# Mutating a minibinder against a Bacillales STAS domain-containing protein

Target sequence: MSSLLTYVLELDQANQQIQNLSAPIVPITKGLAILPIIGDITGTRAQTIIHIALSYSQEMSLTHLVIDLSGILKIDNTISGYLLSMVNMLRLVGVEPILTGFRPDMAIKAHEINIDLGDVKIYSNVREALSRIGLAST

Starting binder, 65 residues: SKEELAEKIADLVLALNPKNPPKRRKEVKKLVKSASTGEHRELLQYLAQFLKKQIIKKKYFSKFQ

In silico complex, binder last:
Amino acid sequence: MSSLLTYVLELDQANQQIQNLSAPIVPITKGLAILPIIGDITGTRAQTIIHIALSYSQEMSLTHLVIDLSGILKIDNTISGYLLSMVNMLRLVGVEPILTGFRPDMAIKAHEINIDLGDVKIYSNVREALSRIGLAST
Amino acid sequence: SKEELAEKIADLVLALNPKNPPKRRKEVKKLVKSASTGEHRELLQYLAQFLKKQIIKKKYFSKFQ
């Protein structure tokens, strides 16, 4: 009795933590997932998101991670720095990051504060990103 | 120091994937150089620990295949 009940309780606690402190990662197909980033991003939440992205990407053997920014209210130096760190760290562990939902006002702001995302692929929305990655070839 | 951290992380990255060492070391140096706050340095330390775990996992898995 006890080990199954303990396992279920720990899963429930982990699920509550994920929903309260991070954006859930949504698996799409083998090697591909979406990380929606929603709302205001604080330093602690950004670090948690990066920890989850790295851990999940290796556990699930991702080759691509779509980072959807459509839910972010604004971009500033803090968010930009964490975004750049996440992109670079994912590349170092062999995961290609792809940005979606990067609005024109965000692009103007990123330029004003000199954020260099390099050659990261950016698409209008998740649907376009999935099309370009070749989702049908699972 | 930043230089020591960059060398540590680069060594760990190359331990997992030994391809193109000069390119990887350059990429890691760029990442570490851009870390301007204590929070970003904490992320780099996390990356180092994360890479150590992946190295151990890879060695353990290969022994039991």

The site on this STAS domain-containing protein is mostly helical. One stretch of the target presents Gln47, Ile50, His51, Leu54, Ser55 and Gln58, and another runs from Gly81 to Val93. The starting binder lays helix 3 across both, while helices 1 and 2 reach the second. All structures and binding effects described here come from computation, and none has been measured.

Every mutation is in the binder. Each variant is built on the running best, initially the starting design, and compared with it.

## Glu39→Lys and Leu43→Phe

On helix 3, Glu39 hydrogen-bonds to target Tyr82, and Leu43 rests against target Gln47, Ile50 and Tyr82. The predicted effect of this pair on binding is strongly unfavorable. The variant cannot be placed reliably on the target. Charge reversal or crowding by the larger ring could be responsible.

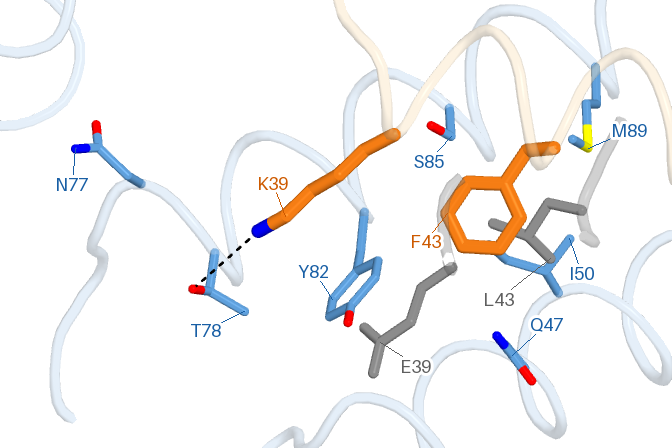
Leu43→Phe and Glu39→Lys, with old side chains in gray, new ones in orange and target residues, including Gln47, Ile50 and Tyr82, in blue. The close-ups each come from a single predicted structure, whose polar contacts are dashed; the text follows the consensus of the predictions, so the two can differ.

## Tyr46→His

Tyr46, on helix 3, lies against target His51 and Leu54. With the running best as the baseline, Tyr46→His sharply lowers predicted affinity. No dependable binding arrangement emerges. The smaller, more polar ring may supply too little nonpolar surface for this patch.

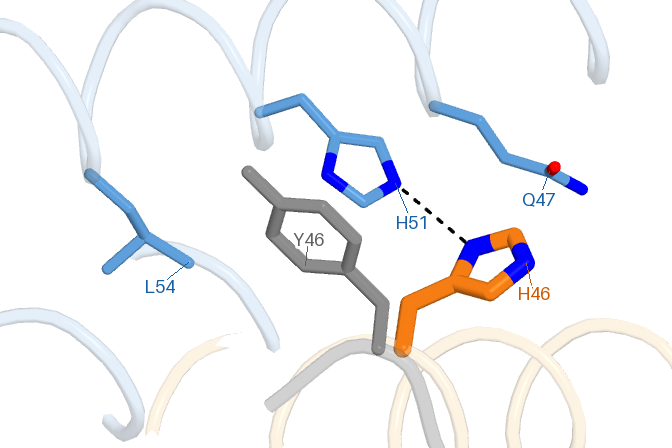
Tyr46→His beside target Gln47, His51 and Leu54.

## Glu39→Met and Leu47→Lys

This variant replaces Glu39, the partner of target Tyr82, and Leu47, which touches target Met89 from helix 3. In comparison to the running best, it shows a large loss of computed affinity. Its position on the target is uncertain. Burying a lysine charge among hydrophobic residues is a plausible cost, though the loss of the glutamate may also matter.

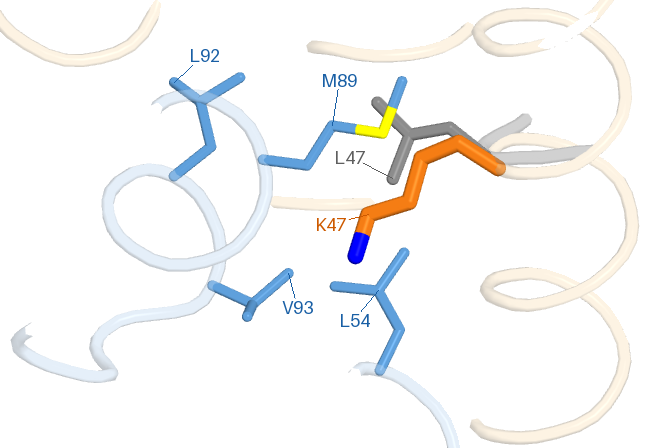
Leu47→Lys with target Leu54, Met89, Leu92 and Val93.

## Leu43→Asn and Leu44→Phe

Leu43 contacts target Gln47, Ile50 and Tyr82, while its neighbor Leu44 only grazes target Met89. With both mutations in place, modelled binding is weaker than for the running best.

Asn43 now meets target Met89, and Phe44 reaches target Met89 and Leu92. Binder Leu31 and Leu47 gain hydrophobic contacts, but the Glu39 hydrogen bond and the contact of Gln54 with target Gln58 disappear. The added packing apparently fails to make up for what is lost.

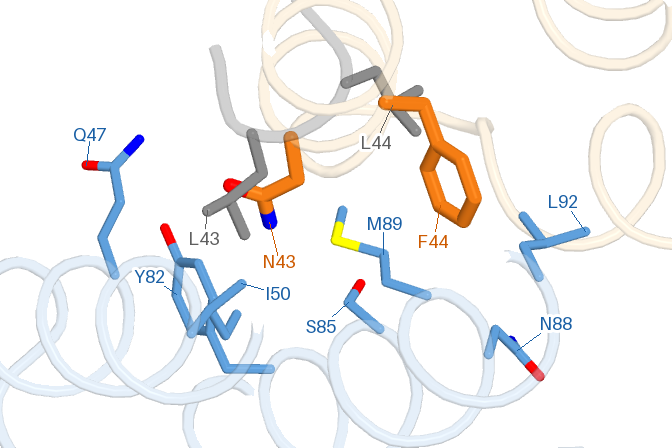
Leu43→Asn and Leu44→Phe with target Ile50, Tyr82, Met89 and Leu92.

## Tyr46→Lys and Gln54→Leu

Tyr46 covers target His51 and Leu54, and Gln54, farther along helix 3, meets target Gln58. Once both mutations are made, the binder is expected to grip far more loosely than the running best does. There is no trustworthy model of its contacts. Charge in place of an aromatic ring may hurt, as may a nonpolar group beside the target's glutamine.

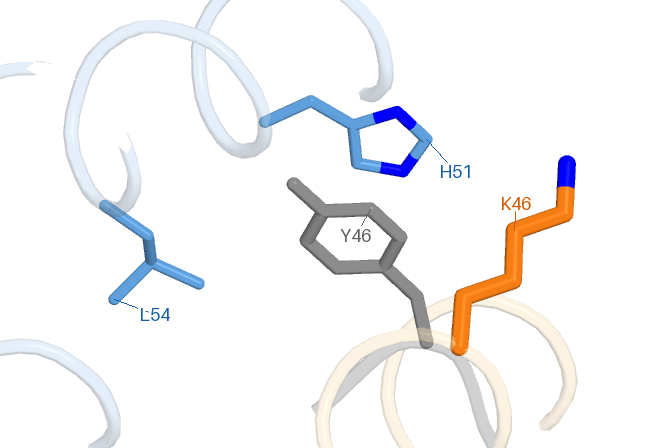
Tyr46→Lys, overlaid on the earlier design's pose, with target His51 and Leu54.

## Leu31→Ala

Leu31, on helix 2, sits against target Asn88 and Met89. The prediction for Leu31→Ala is unfavorable to binding. Alanine only brushes target Leu92, and although binder Leu43 picks up target Met89, Glu39 loses its hydrogen bond. A methyl group is probably too short to fill the space that leucine occupies.

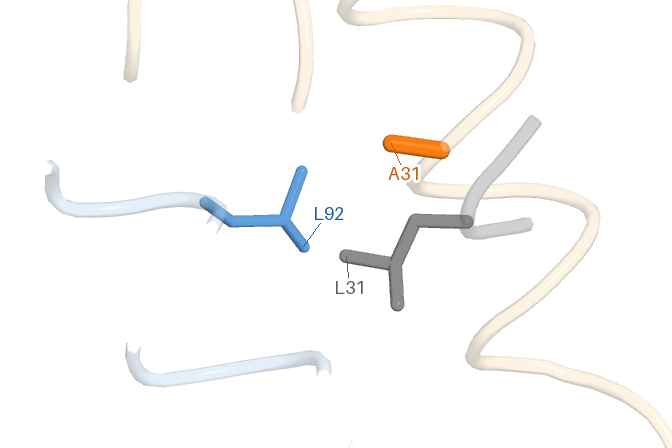
Leu31→Ala near target Leu92, with the old binder overlaid on the new pose.

## Leu47→Phe

The running best is still the starting design, whose Leu47 contacts target Met89. Against that baseline, Leu47→Phe greatly raises predicted affinity, and the variant becomes the running best.

The ring touches target Leu54, Met89, Leu92 and Val93, bridging both stretches of the site. Nearby, binder Leu43 trades target Gln47 for Met89, and binder Tyr46 lets go of target Leu54. Phenylalanine likely fills a hydrophobic pocket that leucine leaves partly empty, burying more surface without burying a polar group.

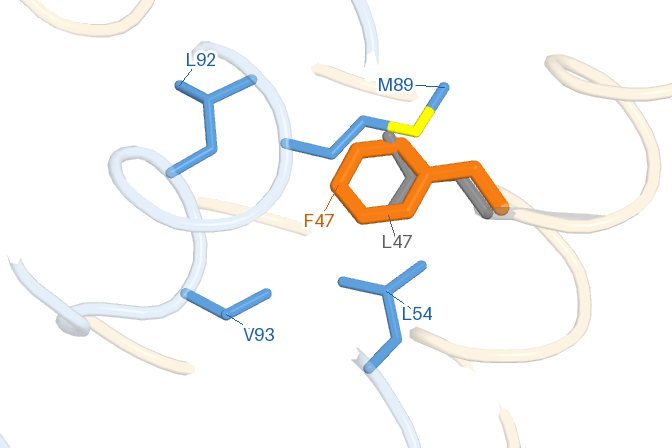
Leu47→Phe among target Leu54, Met89, Leu92 and Val93.

## Leu31→Gln and Gln54→His

In the Phe47 design, Leu31 touches target Ser85 and Met89, and Gln54 touches target Gln58. Compared with the running best, the binder carrying both mutations shows a steep drop in predicted affinity.

His54 keeps the contact with target Gln58, whereas Gln31 moves to target Leu92 and Glu39 loses its bond to target Tyr82. This suggests that polarity at position 31 is costly, although neither mutation is tested alone.

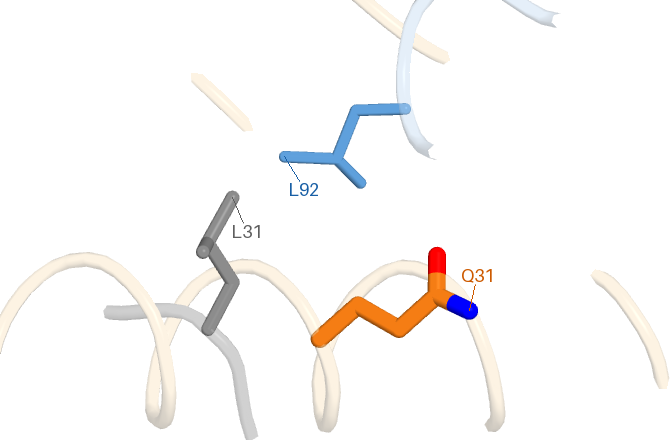
Leu31→Gln near target Leu92, with the old binder superimposed on the new pose.

## Val28→Thr and Leu31→Arg

On helix 2, Val28 leans on target Leu92, and Leu31 on target Ser85 and Met89. With these mutations in place, computed binding is much weaker than for the running best. No convincing complex is found. Adding a hydroxyl and a charge probably spoils this nonpolar face of the helix.

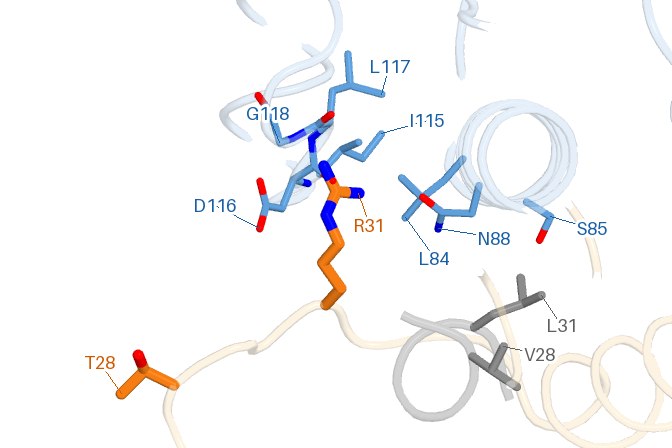
Leu31→Arg and Val28→Thr, overlaid on the earlier design's pose, with target Leu84, Ser85, Asn88 and Asp116.

## Tyr46→Met

In the running best, Tyr46 rests on target His51. Once it becomes methionine, the binder is predicted to hold the target about as tightly as before, and tyrosine stays. Met46 preserves that contact, and binder Leu43 regains target Gln47. With Phe47 present, a long nonpolar side chain seems able to stand in for the ring.

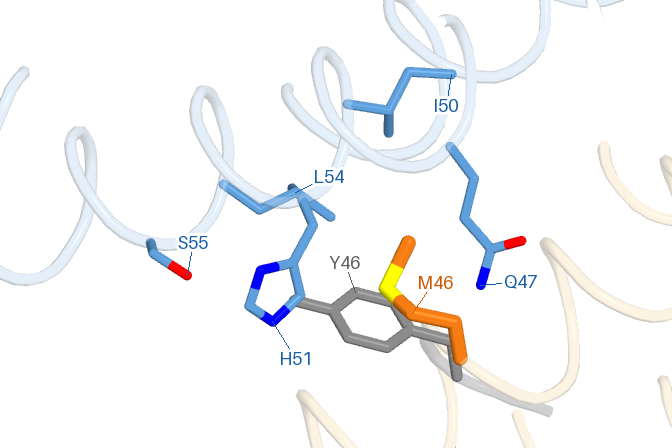
Tyr46→Met with target Gln47, Ile50, His51, Leu54 and Ser55.

## Ser34→Arg and Tyr60→Phe

Neither Ser34 on helix 2 nor Tyr60 on helix 3 has a consistent contact with the target. The computed effect of mutating both is favorable, and the pair joins Phe47 in the running best.

Arg34 lies against target Leu84, while Phe60 still has no steady partner. Arginine's long aliphatic stem may extend the edge of the interface, but the gain cannot be assigned to either mutation alone.

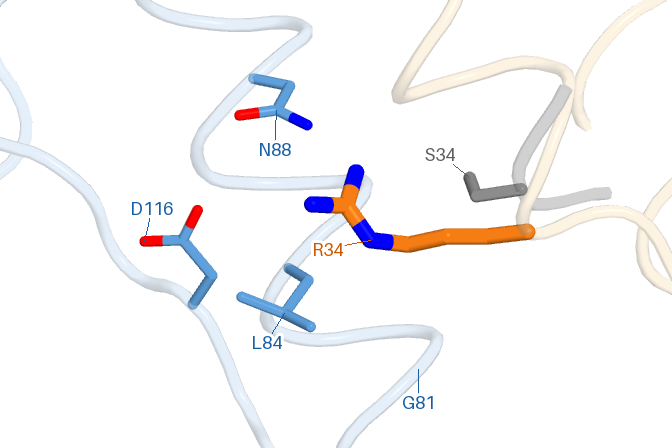
Ser34→Arg with target Gly81, Leu84, Asn88 and Asp116.

## Arg24→Lys

Arg24, on helix 2, makes only glancing contact with target Leu92. Relative to the running best, Arg24→Lys keeps predicted affinity near baseline and is not carried forward.

Lys24 has no lasting contact. Binder Pro18 reaches target Val93, and binder Asn20 hydrogen-bonds to the backbone of target Thr63 and Gly94. Meanwhile Val28 leaves target Leu92, and Leu31 leaves target Ser85 and Met89. These gains and losses may roughly cancel.

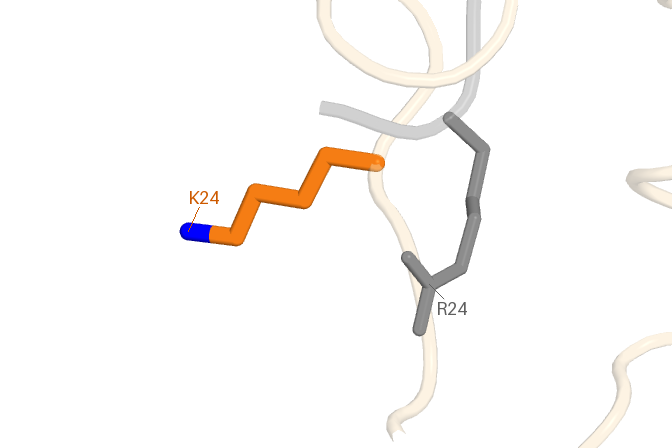
Arg24→Lys, with the old binder overlaid on the new pose and no target residue near enough to draw.

## Glu7→Asp and Arg24→Lys

Glu7, on helix 1, has no regular target partner, and Arg24 skims target Leu92. In comparison to the running best, this variant shows a loss of modelled affinity.

Neither new residue steadily touches the target, so contacts do not explain the result. Since Arg24→Lys alone is about neutral, Asp7 or the combination is implicated, perhaps because aspartate supports a helix less well than glutamate.

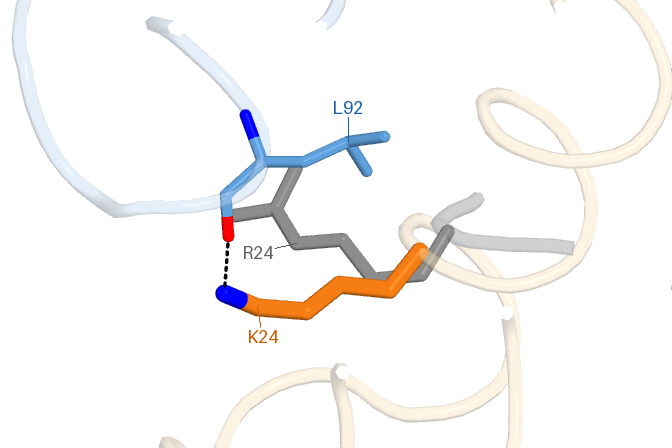
Arg24→Lys with target Leu92.

## Leu31→His and Tyr46→Glu

Leu31 contacts target Ser85 and Met89, and Tyr46 contacts target His51. With both replaced, binding is predicted to be far weaker than for the running best.

His31 hydrogen-bonds to target Asn88 and touches target Leu92, while Glu46 scarcely reaches target Gln47. Binder Arg34 leaves target Leu84 for Asn88 and a salt bridge with target Asp116, and the backbone of binder Ala35 bonds to target Ser85. Polar interactions must compete with water, which may be why they fail to replace the lost packing.

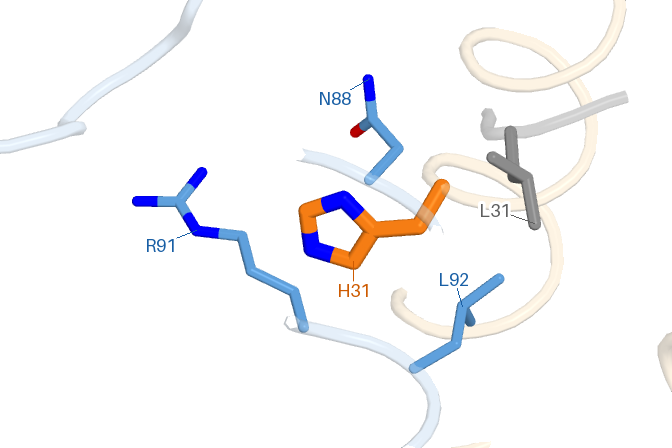
Leu31→His with target Asn88, Arg91 and Leu92, the old binder overlaid on the new pose.

## Leu31→Phe

This mutation enlarges the leucine facing target Ser85 and Met89. Once it is made, the binder is expected to grip more loosely than the running best does. Phe31 keeps both partners and adds target Asn88 and Leu92, so the contacts alone do not account for the decline. The rigid ring may fit this surface less comfortably than leucine.

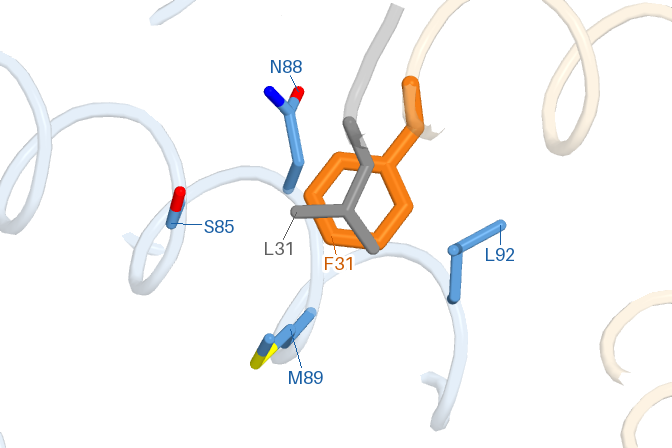
Leu31→Phe with target Ser85, Asn88, Met89 and Leu92.

## Tyr46→Met and Ser62→Glu

Tyr46 touches target His51, while Ser62, late in helix 3, has no stable target contact. The pair has essentially no predicted effect on binding and is not kept.

Met46 again holds target His51, and Glu62 finds no steady partner. Binder Leu43 gains target Gln47, while binder His40 loses a hydrogen bond to target Ser85. Methionine again appears to be an adequate substitute.

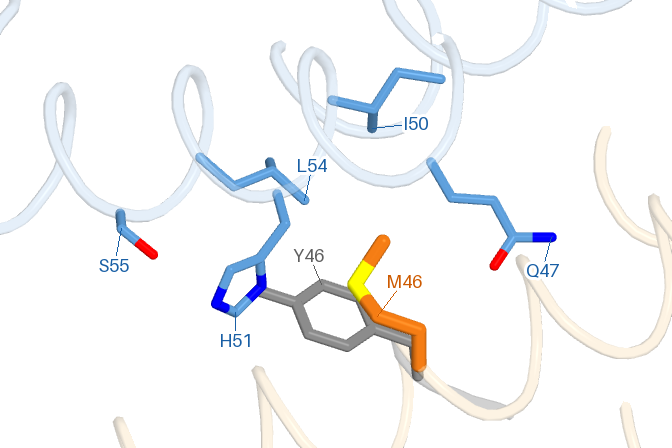
Tyr46→Met near target Gln47, His51 and Leu54.

## Phe47→Trp

Phe47 sits among target Leu54, Met89, Leu92 and Val93. With the running best as the baseline, Phe47→Trp severely lowers computed affinity. The binder no longer has a well-defined placement. The pocket probably has a size limit: leucine underfills it, and tryptophan's double ring is too bulky.

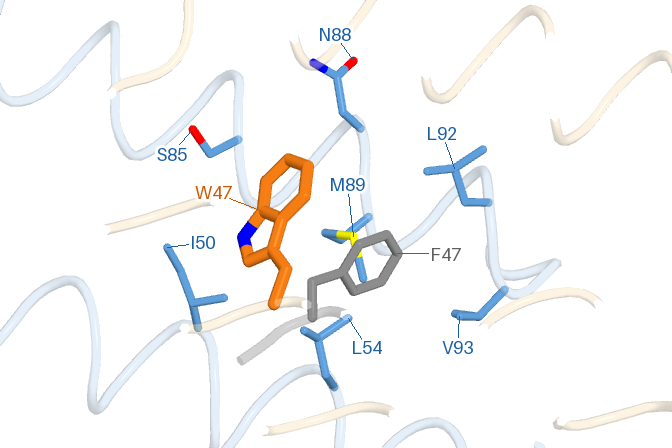
Phe47→Trp with target residues including Leu54, Met89, Leu92 and Val93.

## Leu31→Met

Here an unbranched side chain replaces the leucine that meets target Ser85 and Met89. Compared with the running best, the variant shows a loss of predicted affinity.

The binder shifts, bringing Met31 to target Arg91 and Leu92. Binder Val32 also reaches target Leu92, and Arg34 touches target Asn88 and forms a salt bridge with target Asp116. Hydrophobicity alone seems insufficient at position 31, where leucine's size and branching may both count.

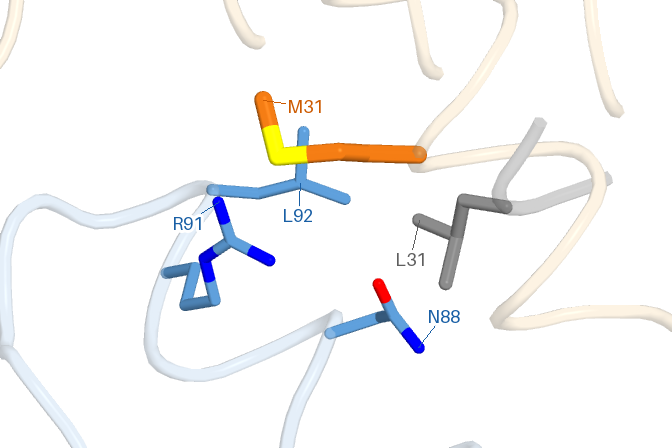
Leu31→Met with target Asn88, Arg91 and Leu92, the old binder superimposed on the new pose.

## The final design: Ser34→Arg, Leu47→Phe and Tyr60→Phe

The best design overall carries these three mutations and is predicted, with a confidently modelled interface, to bind far better than the starting binder.

Final sequence: SKEELAEKIADLVLALNPKNPPKRRKEVKKLVKRASTGEHRELLQYFAQFLKKQIIKKKFFSKFQ

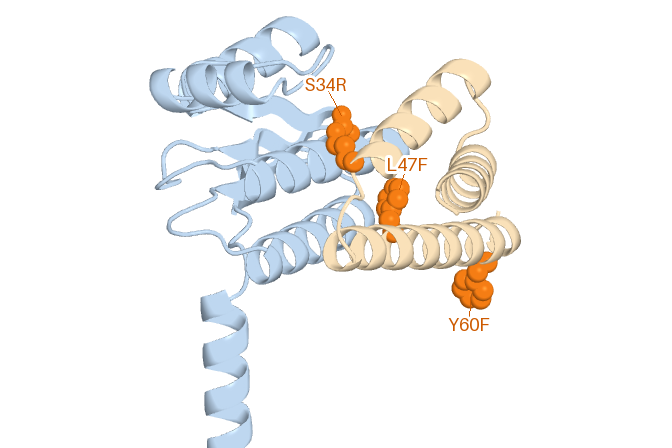
The whole final complex, with the target in pale blue, the binder in pale orange and the side chains that differ from the start as orange spheres.

## What this target wants from a binder

Most clearly, the predictions favor phenylalanine at binder position 47, set among target Leu54, Met89, Leu92 and Val93. At position 31 they prefer leucine to alanine, phenylalanine or methionine. Position 46 takes a sizeable, mostly nonpolar side chain, tyrosine or methionine, against target His51. Arg34, beside target Leu84, is favored together with Phe60.

The rest of the modelled interface is less well tested. Binder Val13 and Val28 cover target Leu92, Leu43 meets target Ile50, Tyr82 and Met89, and binder Phe50 and Gln54 lie toward target Gln58. Glu39 hydrogen-bonds to target Gln47 and Tyr82, and His40 to target Ser85.

The predictions argue against tryptophan at 47 and histidine at 46. They also disfavor every pair of mutations tried that removes Glu39, puts a charge at 46, or places a polar or charged residue at 28, 31, 43 or 47. Overall, they favor nonpolar side chains that fit the site closely over simply adding bulk, hydrogen bonds or salt bridges.